Side-chain swaps in a minibinder against an SCP2 domain-containing protein

The starting design was a 93-residue helical minibinder, set against an SCP2 domain-containing protein from Bacillaceae.

Target sequence: MVELATAFIEEVKSNGHINQLLRGNAFSICIKSEIEEIPLLFRDGEITVHFPDPDQIYDAIITGPKERIYSILTGQEKLRDAITGSGITVKATFRKVLFLESLFFLCKVR

Starting design: GFDEAASIARGFFDAVEANDEAGMAKYYDEFMERFHDDPSAMGLLQLMLNLAMNDPRKEGVEPTEEAKAITRKQVAKARKQHAKIVAEYRANN

Computed backbone of the complex, before any changes:
């Protein structure tokens, strides 16, 4: 899953529209699968991978099977659709969910 | 085309000002369904999402009068930028 997170970060770096969405926004998310927890920090137009910290409070926590997380992070499935039908749980505010959905969906690997 | 995207974005701004989550979802969904692939509409999408992300009103908490005033200013700024985006598009097309 670290390779998936790295590929996502590289896509964001190379996509001017997505990178521009990140400017002026700072937030943190944690992506959890069966075997891994991967914290991501979004700050100053950059995304960095961090080590899990049990005391960290995240703006969003996305939990689910690795295959479904792959589909979300590669833009193949919209985040809210995954919540209703595919075993993905998201703990976040409504506004954070809309933003994350756009971010992930626009990062299509096509 | 572009005129429809601009109209949907205005609807989203109205929903944000009203703190109407159902309306925000409605206009966001329509925008993404029709225009997520359209390079000419990306500035409008960025404006919609930045407005939502910078909203000082916390979910589940009654907004302070200060937060409401900040929101009205942010929406007014978004409407100004929206008008600028529309004018620039029409000048080039």

The binder sat mainly on its second and third helices. Y28, M32, L49 and M53 covered a largely hydrophobic target surface that included L98, F99 and L106. Binder E21, D55 and E59 all formed salt bridges with target R95, while D29 paired with target R80. Every structure and binding effect described here came from computer prediction, and nothing was measured. Each swap was made on the best design to that point, the incumbent.

1. E33Q removed the charge from a helix 2 glutamate that only grazed target K78. In this binder, it was a predicted setback for binding. The glutamine found no lasting partner. A weak attraction to the lysine may have been lost, though so little contact explains the result poorly.

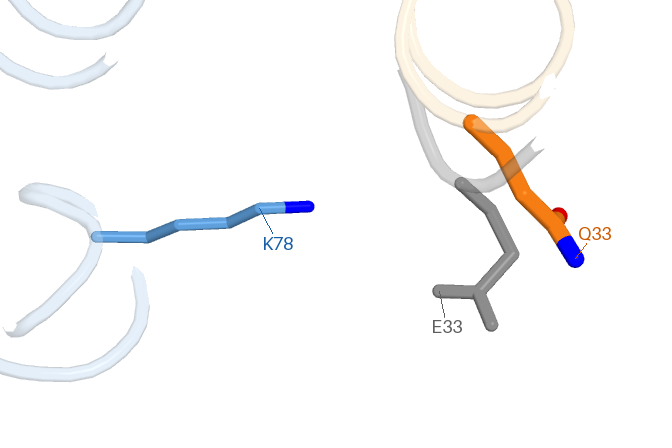
E33Q beside target K78, with the old side chain in gray, the new one in orange and target residues in blue. Only one of the repeated predictions is pictured each time, with dashes for its possible hydrogen bonds; the description keeps to bonds found in a majority of the models.

2. E21W replaced the helix 2 glutamate that lay against target F94 and paired with R95. Set against the incumbent, its modelled binding was far inferior. Tryptophan touched both residues, but the salt bridge went, as did hydrogen bonds from binder N19 and E59. The bulky ring probably disturbed the surrounding polar network.

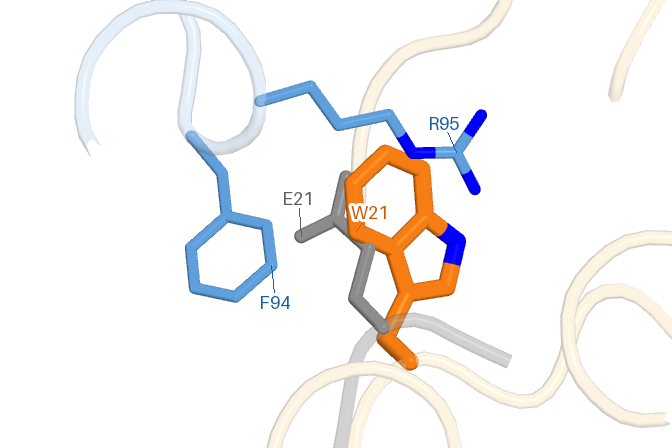
E21W with target F94 and R95.

3. H36D changed a loop histidine resting on target F105. With it, the binder was predicted to rank alongside the incumbent. Aspartate merely brushed target F105, L106 and K108, suggesting that the histidine's contact contributed little.

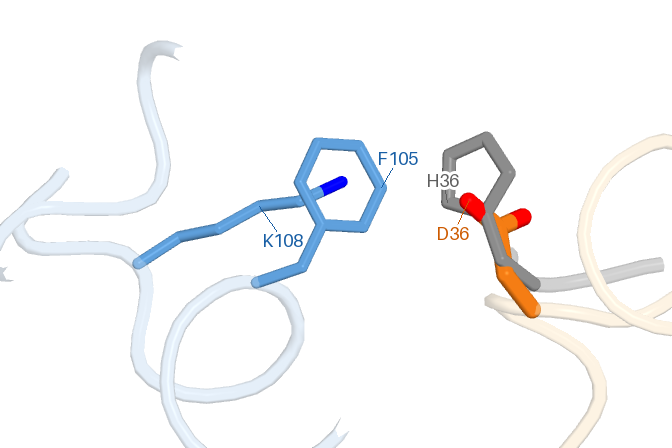
H36D with target F105 and K108.

4. M53N shortened a helix 3 methionine nestled against target F27, K96 and F99. Taken alone, it was expected to bind less tightly than the incumbent. Asparagine hydrogen-bonded to target N25 and K96 and still touched F99, but lost F27, while binder L49 came off F99. The polar bonds apparently could not replace hydrophobic cover on these rings.

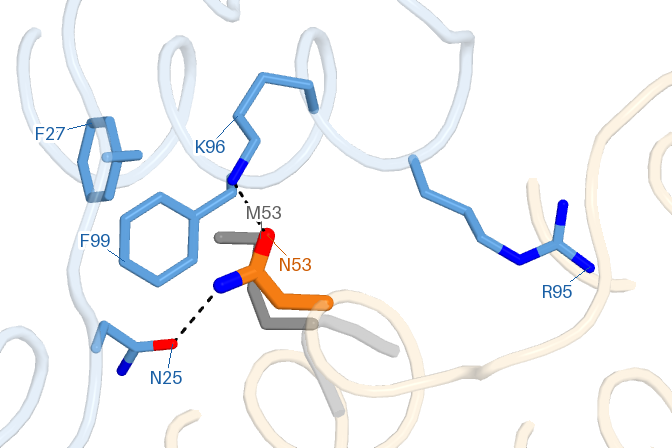
M53N among target N25, F27, R95, K96 and F99.

5. E33K reversed the charge on the glutamate near target K78. The computed outcome for engagement of the target was a loss. Lysine, like glutamine, held no consistent contact. Both swaps removed an acid, which hints at a longer-range electrostatic role.

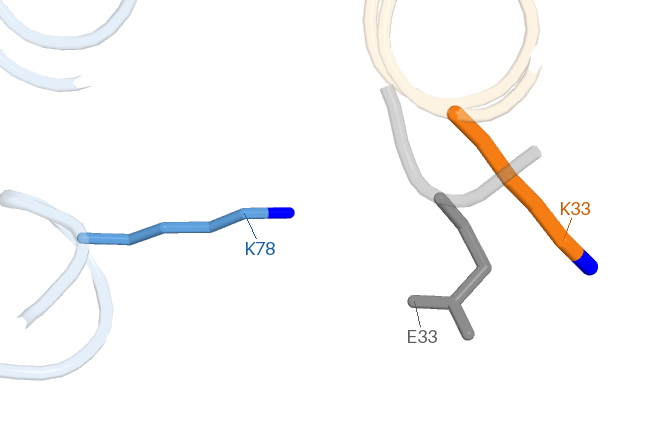
E33K near target K78.

6. A25Y enlarged a helix 2 alanine that sat against target F94. Introduced here, it was a setback for predicted binding. Tyrosine reached target R80 and L98 as well, but binder Y28 lost its hydrogen bond to the backbone of target S102. The ring may have nudged the helix out of position.

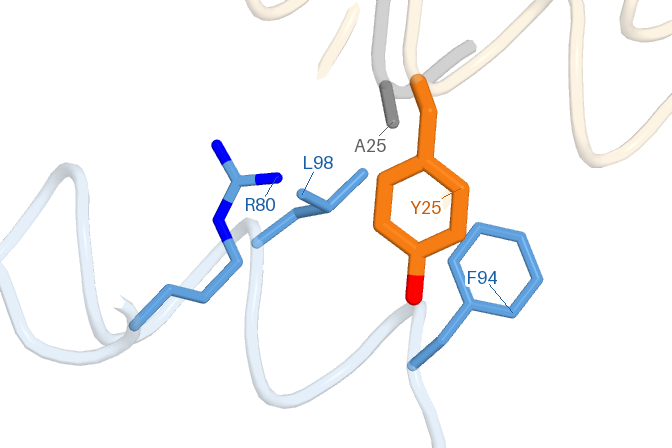
A25Y with target R80, F94 and L98.

7. D29K replaced the helix 2 aspartate that paired with target R80 and lay close to the like-charged E101. Compared with the incumbent, its predicted binding was far weaker. Lysine hardly reached R80, and new contacts from binder M53 and N54 to target N25 did not compensate. Turning a salt bridge into a repulsion likely outweighed any relief near E101.

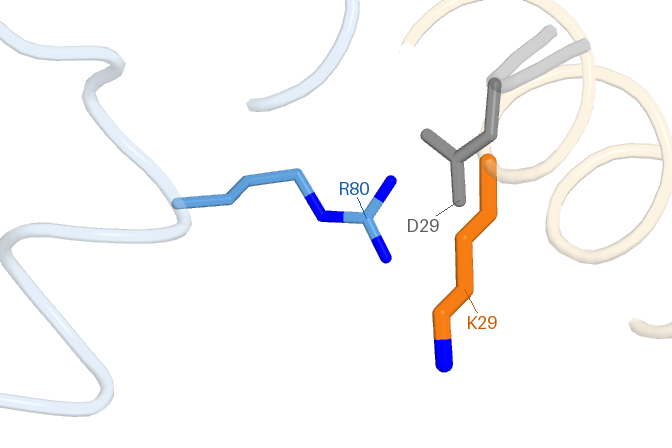
D29K beside target R80.

8. E59A trimmed a loop glutamate that touched target T93 and F94, hydrogen-bonded to the backbone of F94 and R95, and formed a salt bridge with R95. With it, the binder ranked far above the incumbent in predicted binding, and the swap was kept. Alanine settled against target K91 and A92. Target R95 lost its bond to binder N19 but gained contact with V16 and a hydrogen bond to the L51 backbone, while binder M42 reached target L21. Removing a long acid from a crowded spot may have let the whole interface reseat.

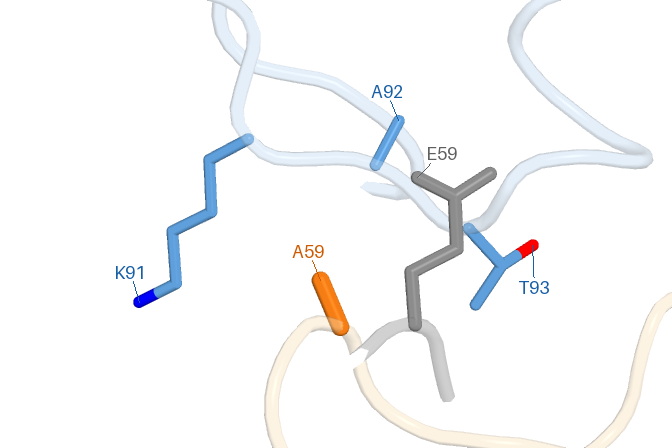
E59A with target K91, A92 and T93, showing the old binder laid onto the new pose.

9. V16E put an acid in place of the helix 1 valine now touching target R95. On its own, it was expected to bind much less tightly than the incumbent. Glutamate did form a salt bridge with R95, but binder A25 lost target F94. Burying another charge here probably cost more than the pairing returned.

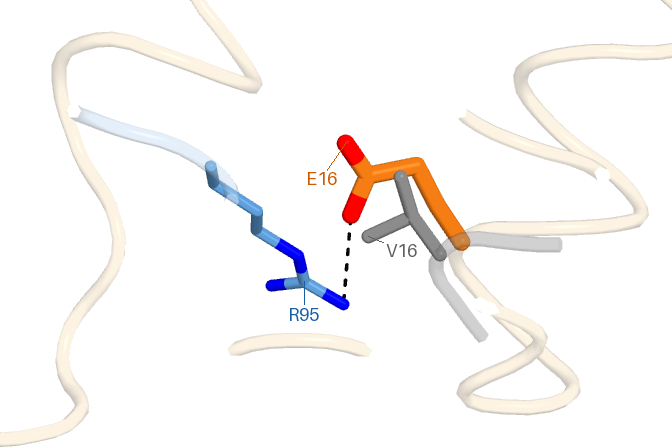
V16E beside target R95.

10. M42T shortened a helix 3 methionine lying across target H17, Q20 and L21. The modelled outcome was essentially no change. Threonine only skimmed those residues, while the backbone of binder H36 gained a hydrogen bond to target H17. Either the packing mattered little or that bond offset its loss.

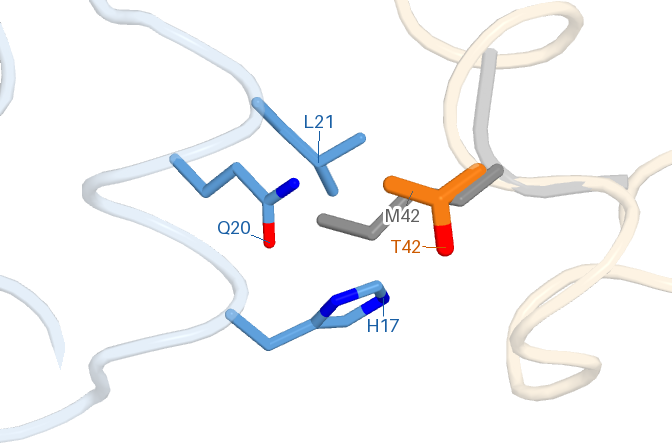
M42T with target H17, Q20 and L21.

11. E21K reversed the charge at a position that now touched only target F94. In this background, it was a neutral change for predicted binding. Lysine kept that contact, presumably through its aliphatic stem. Unlike the tryptophan in round 2, it was slender and had no salt bridge to break.

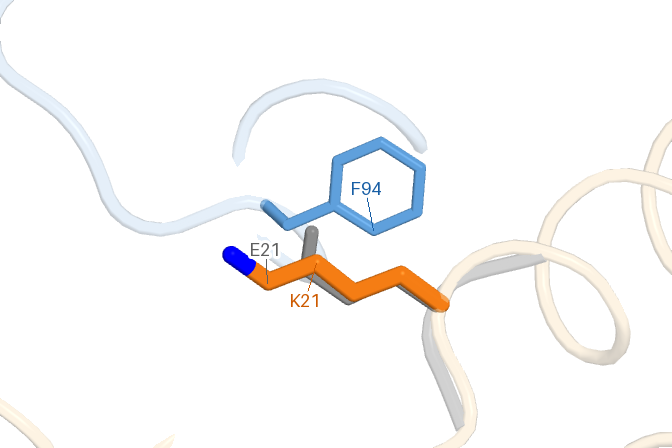
E21K beside target F94.

12. A59S added a hydroxyl to the loop alanine against target K91 and A92. Its computed binding was indistinguishable from the incumbent's. Serine kept both contacts and hydrogen-bonded to the A92 backbone. Small size seemed to matter more here than polarity.

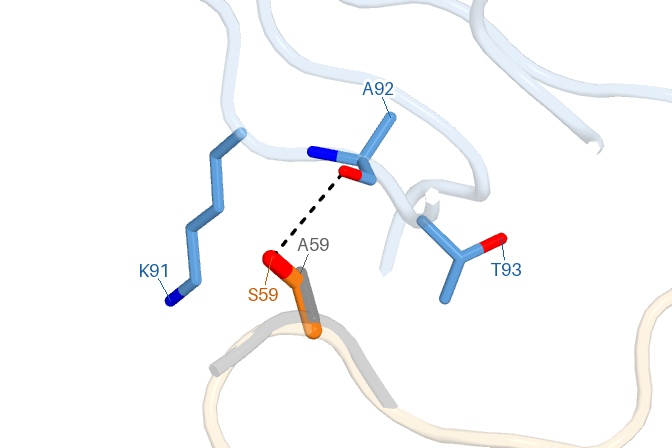
A59S with target K91, A92 and T93.

13. Q46M replaced a helix 3 glutamine that hydrogen-bonded to the backbone of target Q20. With it, the binder was predicted to rank above the incumbent, and the swap was carried forward. Methionine lay against target H17 and L21, as binder M42 and L45 let go of L21. Binder F12 reached target L98, and both Y28 and L49 gained contacts with target S102. A flexible nonpolar chain probably suited the leucine better than an amide did.

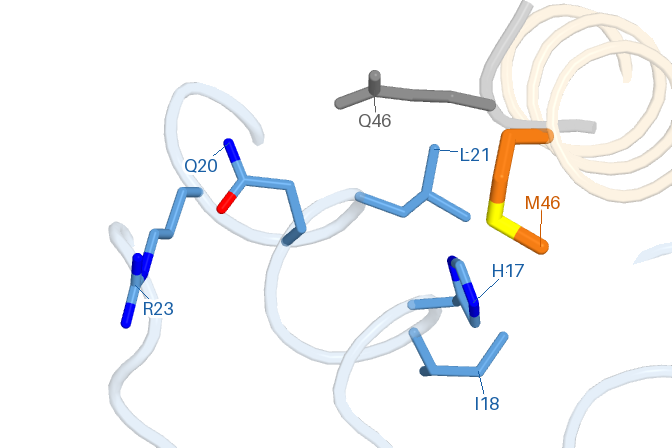
Q46M among target H17, I18, Q20, L21 and R23.

14. H36G removed the loop side chain resting on target F105. Taken alone, it was expected to bind about as tightly as the incumbent. Glycine scarcely met target F105 and L106, and binder M32 slipped off L106. As with aspartate, the histidine seemed dispensable.

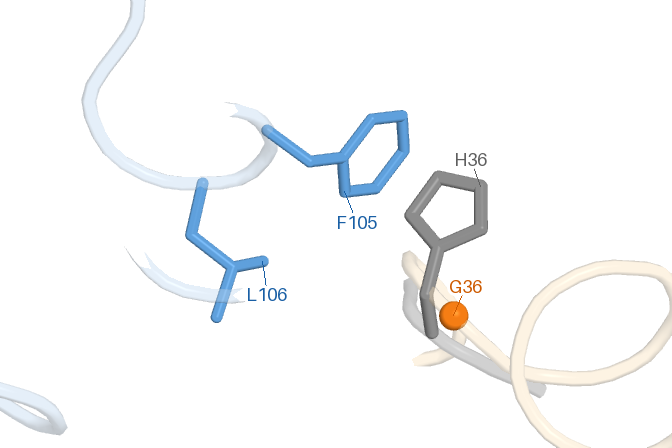
H36G with target F105 and L106.

15. D55Y replaced a loop aspartate that hydrogen-bonded to target T93, paired with R95 and bonded to K96 through its backbone. The predicted outcome was a large loss. Tyrosine still touched all three but made none of those bonds, and the link from the binder's L51 backbone to R95 also went. The short acid probably anchored this loop in a way a ring could not.

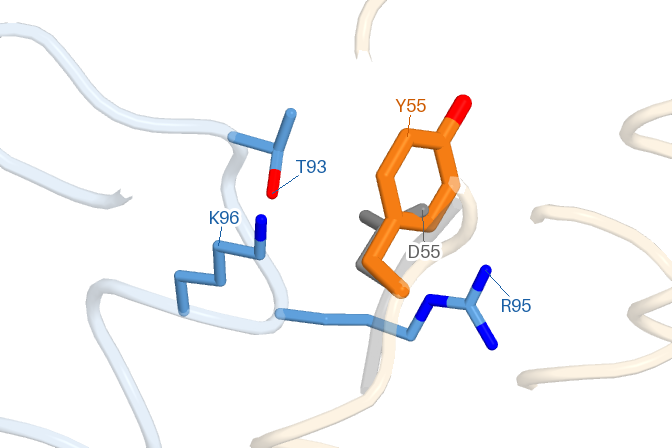
D55Y with target T93, R95 and K96.

16. R57Q neutralized a loop arginine in only faint contact with target T93 and K96. Introduced into this binder, it was neutral for modelled binding. Glutamine just brushed T93, consistent with a peripheral position whose charge mattered little.

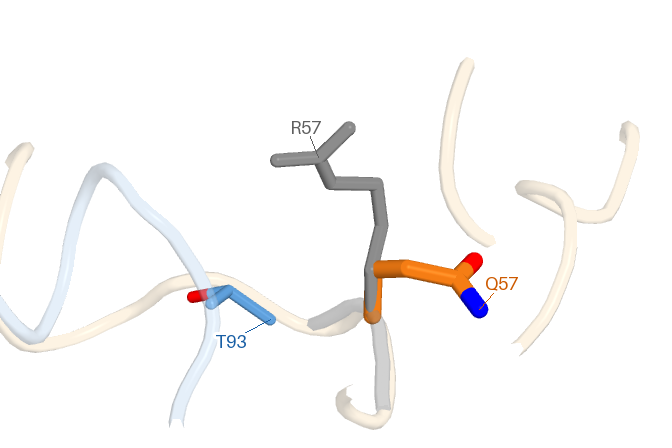
R57Q near target T93.

17. A25E placed an acid where the helix 2 alanine met target F94. Set against the incumbent, its predicted binding was about equal. Glutamate kept F94 and paired with target R80, but binder Y28 lost packing against target S102 and M32 lost L106. These changes may have cancelled, and the flexible chain was perhaps easier to accommodate than the earlier tyrosine.

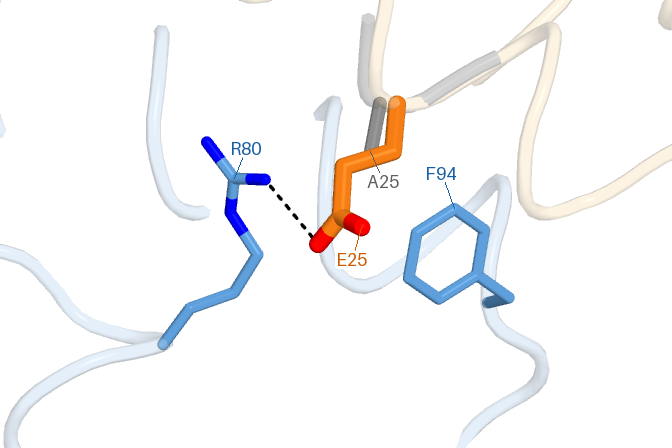
A25E with target R80 and F94.

18. H36K put lysine in place of the loop histidine on target F105. With it, the binder again ranked level with the incumbent in the prediction. Lysine kept the F105 contact. Acid, base and glycine had all been tolerated, so this position appeared undemanding.

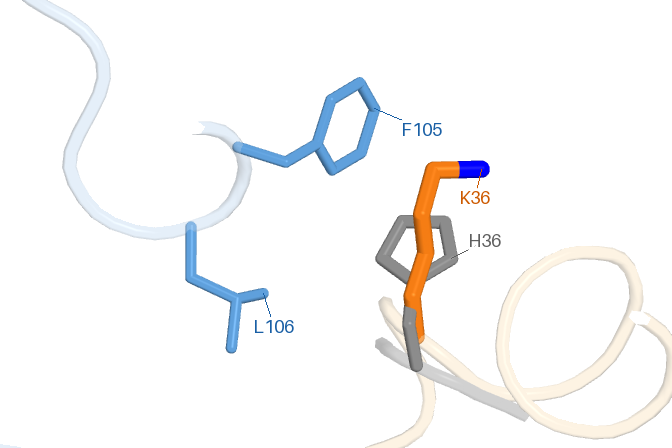
H36K with target F105 and L106.

The best design overall came from round 13 and carried E59A and Q46M. It was predicted to bind far better than the start, with a confidently modelled interface.

Final design: GFDEAASIARGFFDAVEANDEAGMAKYYDEFMERFHDDPSAMGLLMLMLNLAMNDPRKAGVEPTEEAKAITRKQVAKARKQHAKIVAEYRANN

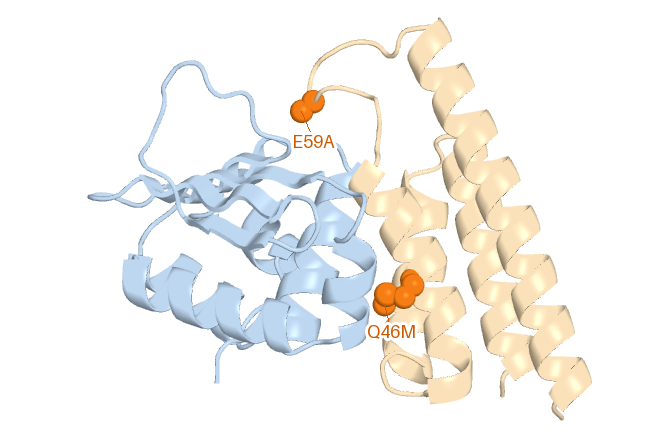
The final complex, with the target in pale blue, the binder in pale orange and the side chains that differ from the start as orange spheres.

For this target, the predictions favored hydrophobic cover held by a few well-placed acids. Methionine suited binder position 46, against target H17 and L21, and position 53, against target F27 and F99. Binder Y28 and M32 covered the target stretch from L98 to L106, though neither was swapped. The acids worth keeping were D29 opposite target R80, D55 beside target T93 and R95, and, for less clear reasons, E33. Position 59 did best with a small side chain, alanine or serine, and position 16 with valine rather than glutamate. Positions 36, 42 and 57 tolerated the swaps tried.

The predictions disfavored large aromatics at 21, 25 and 55, lysine at 29 and a short polar residue at 53. They also argued against crowding target R95 with acids, since the glutamates at 16 and 59 each made a salt bridge yet fared much worse than small nonpolar residues.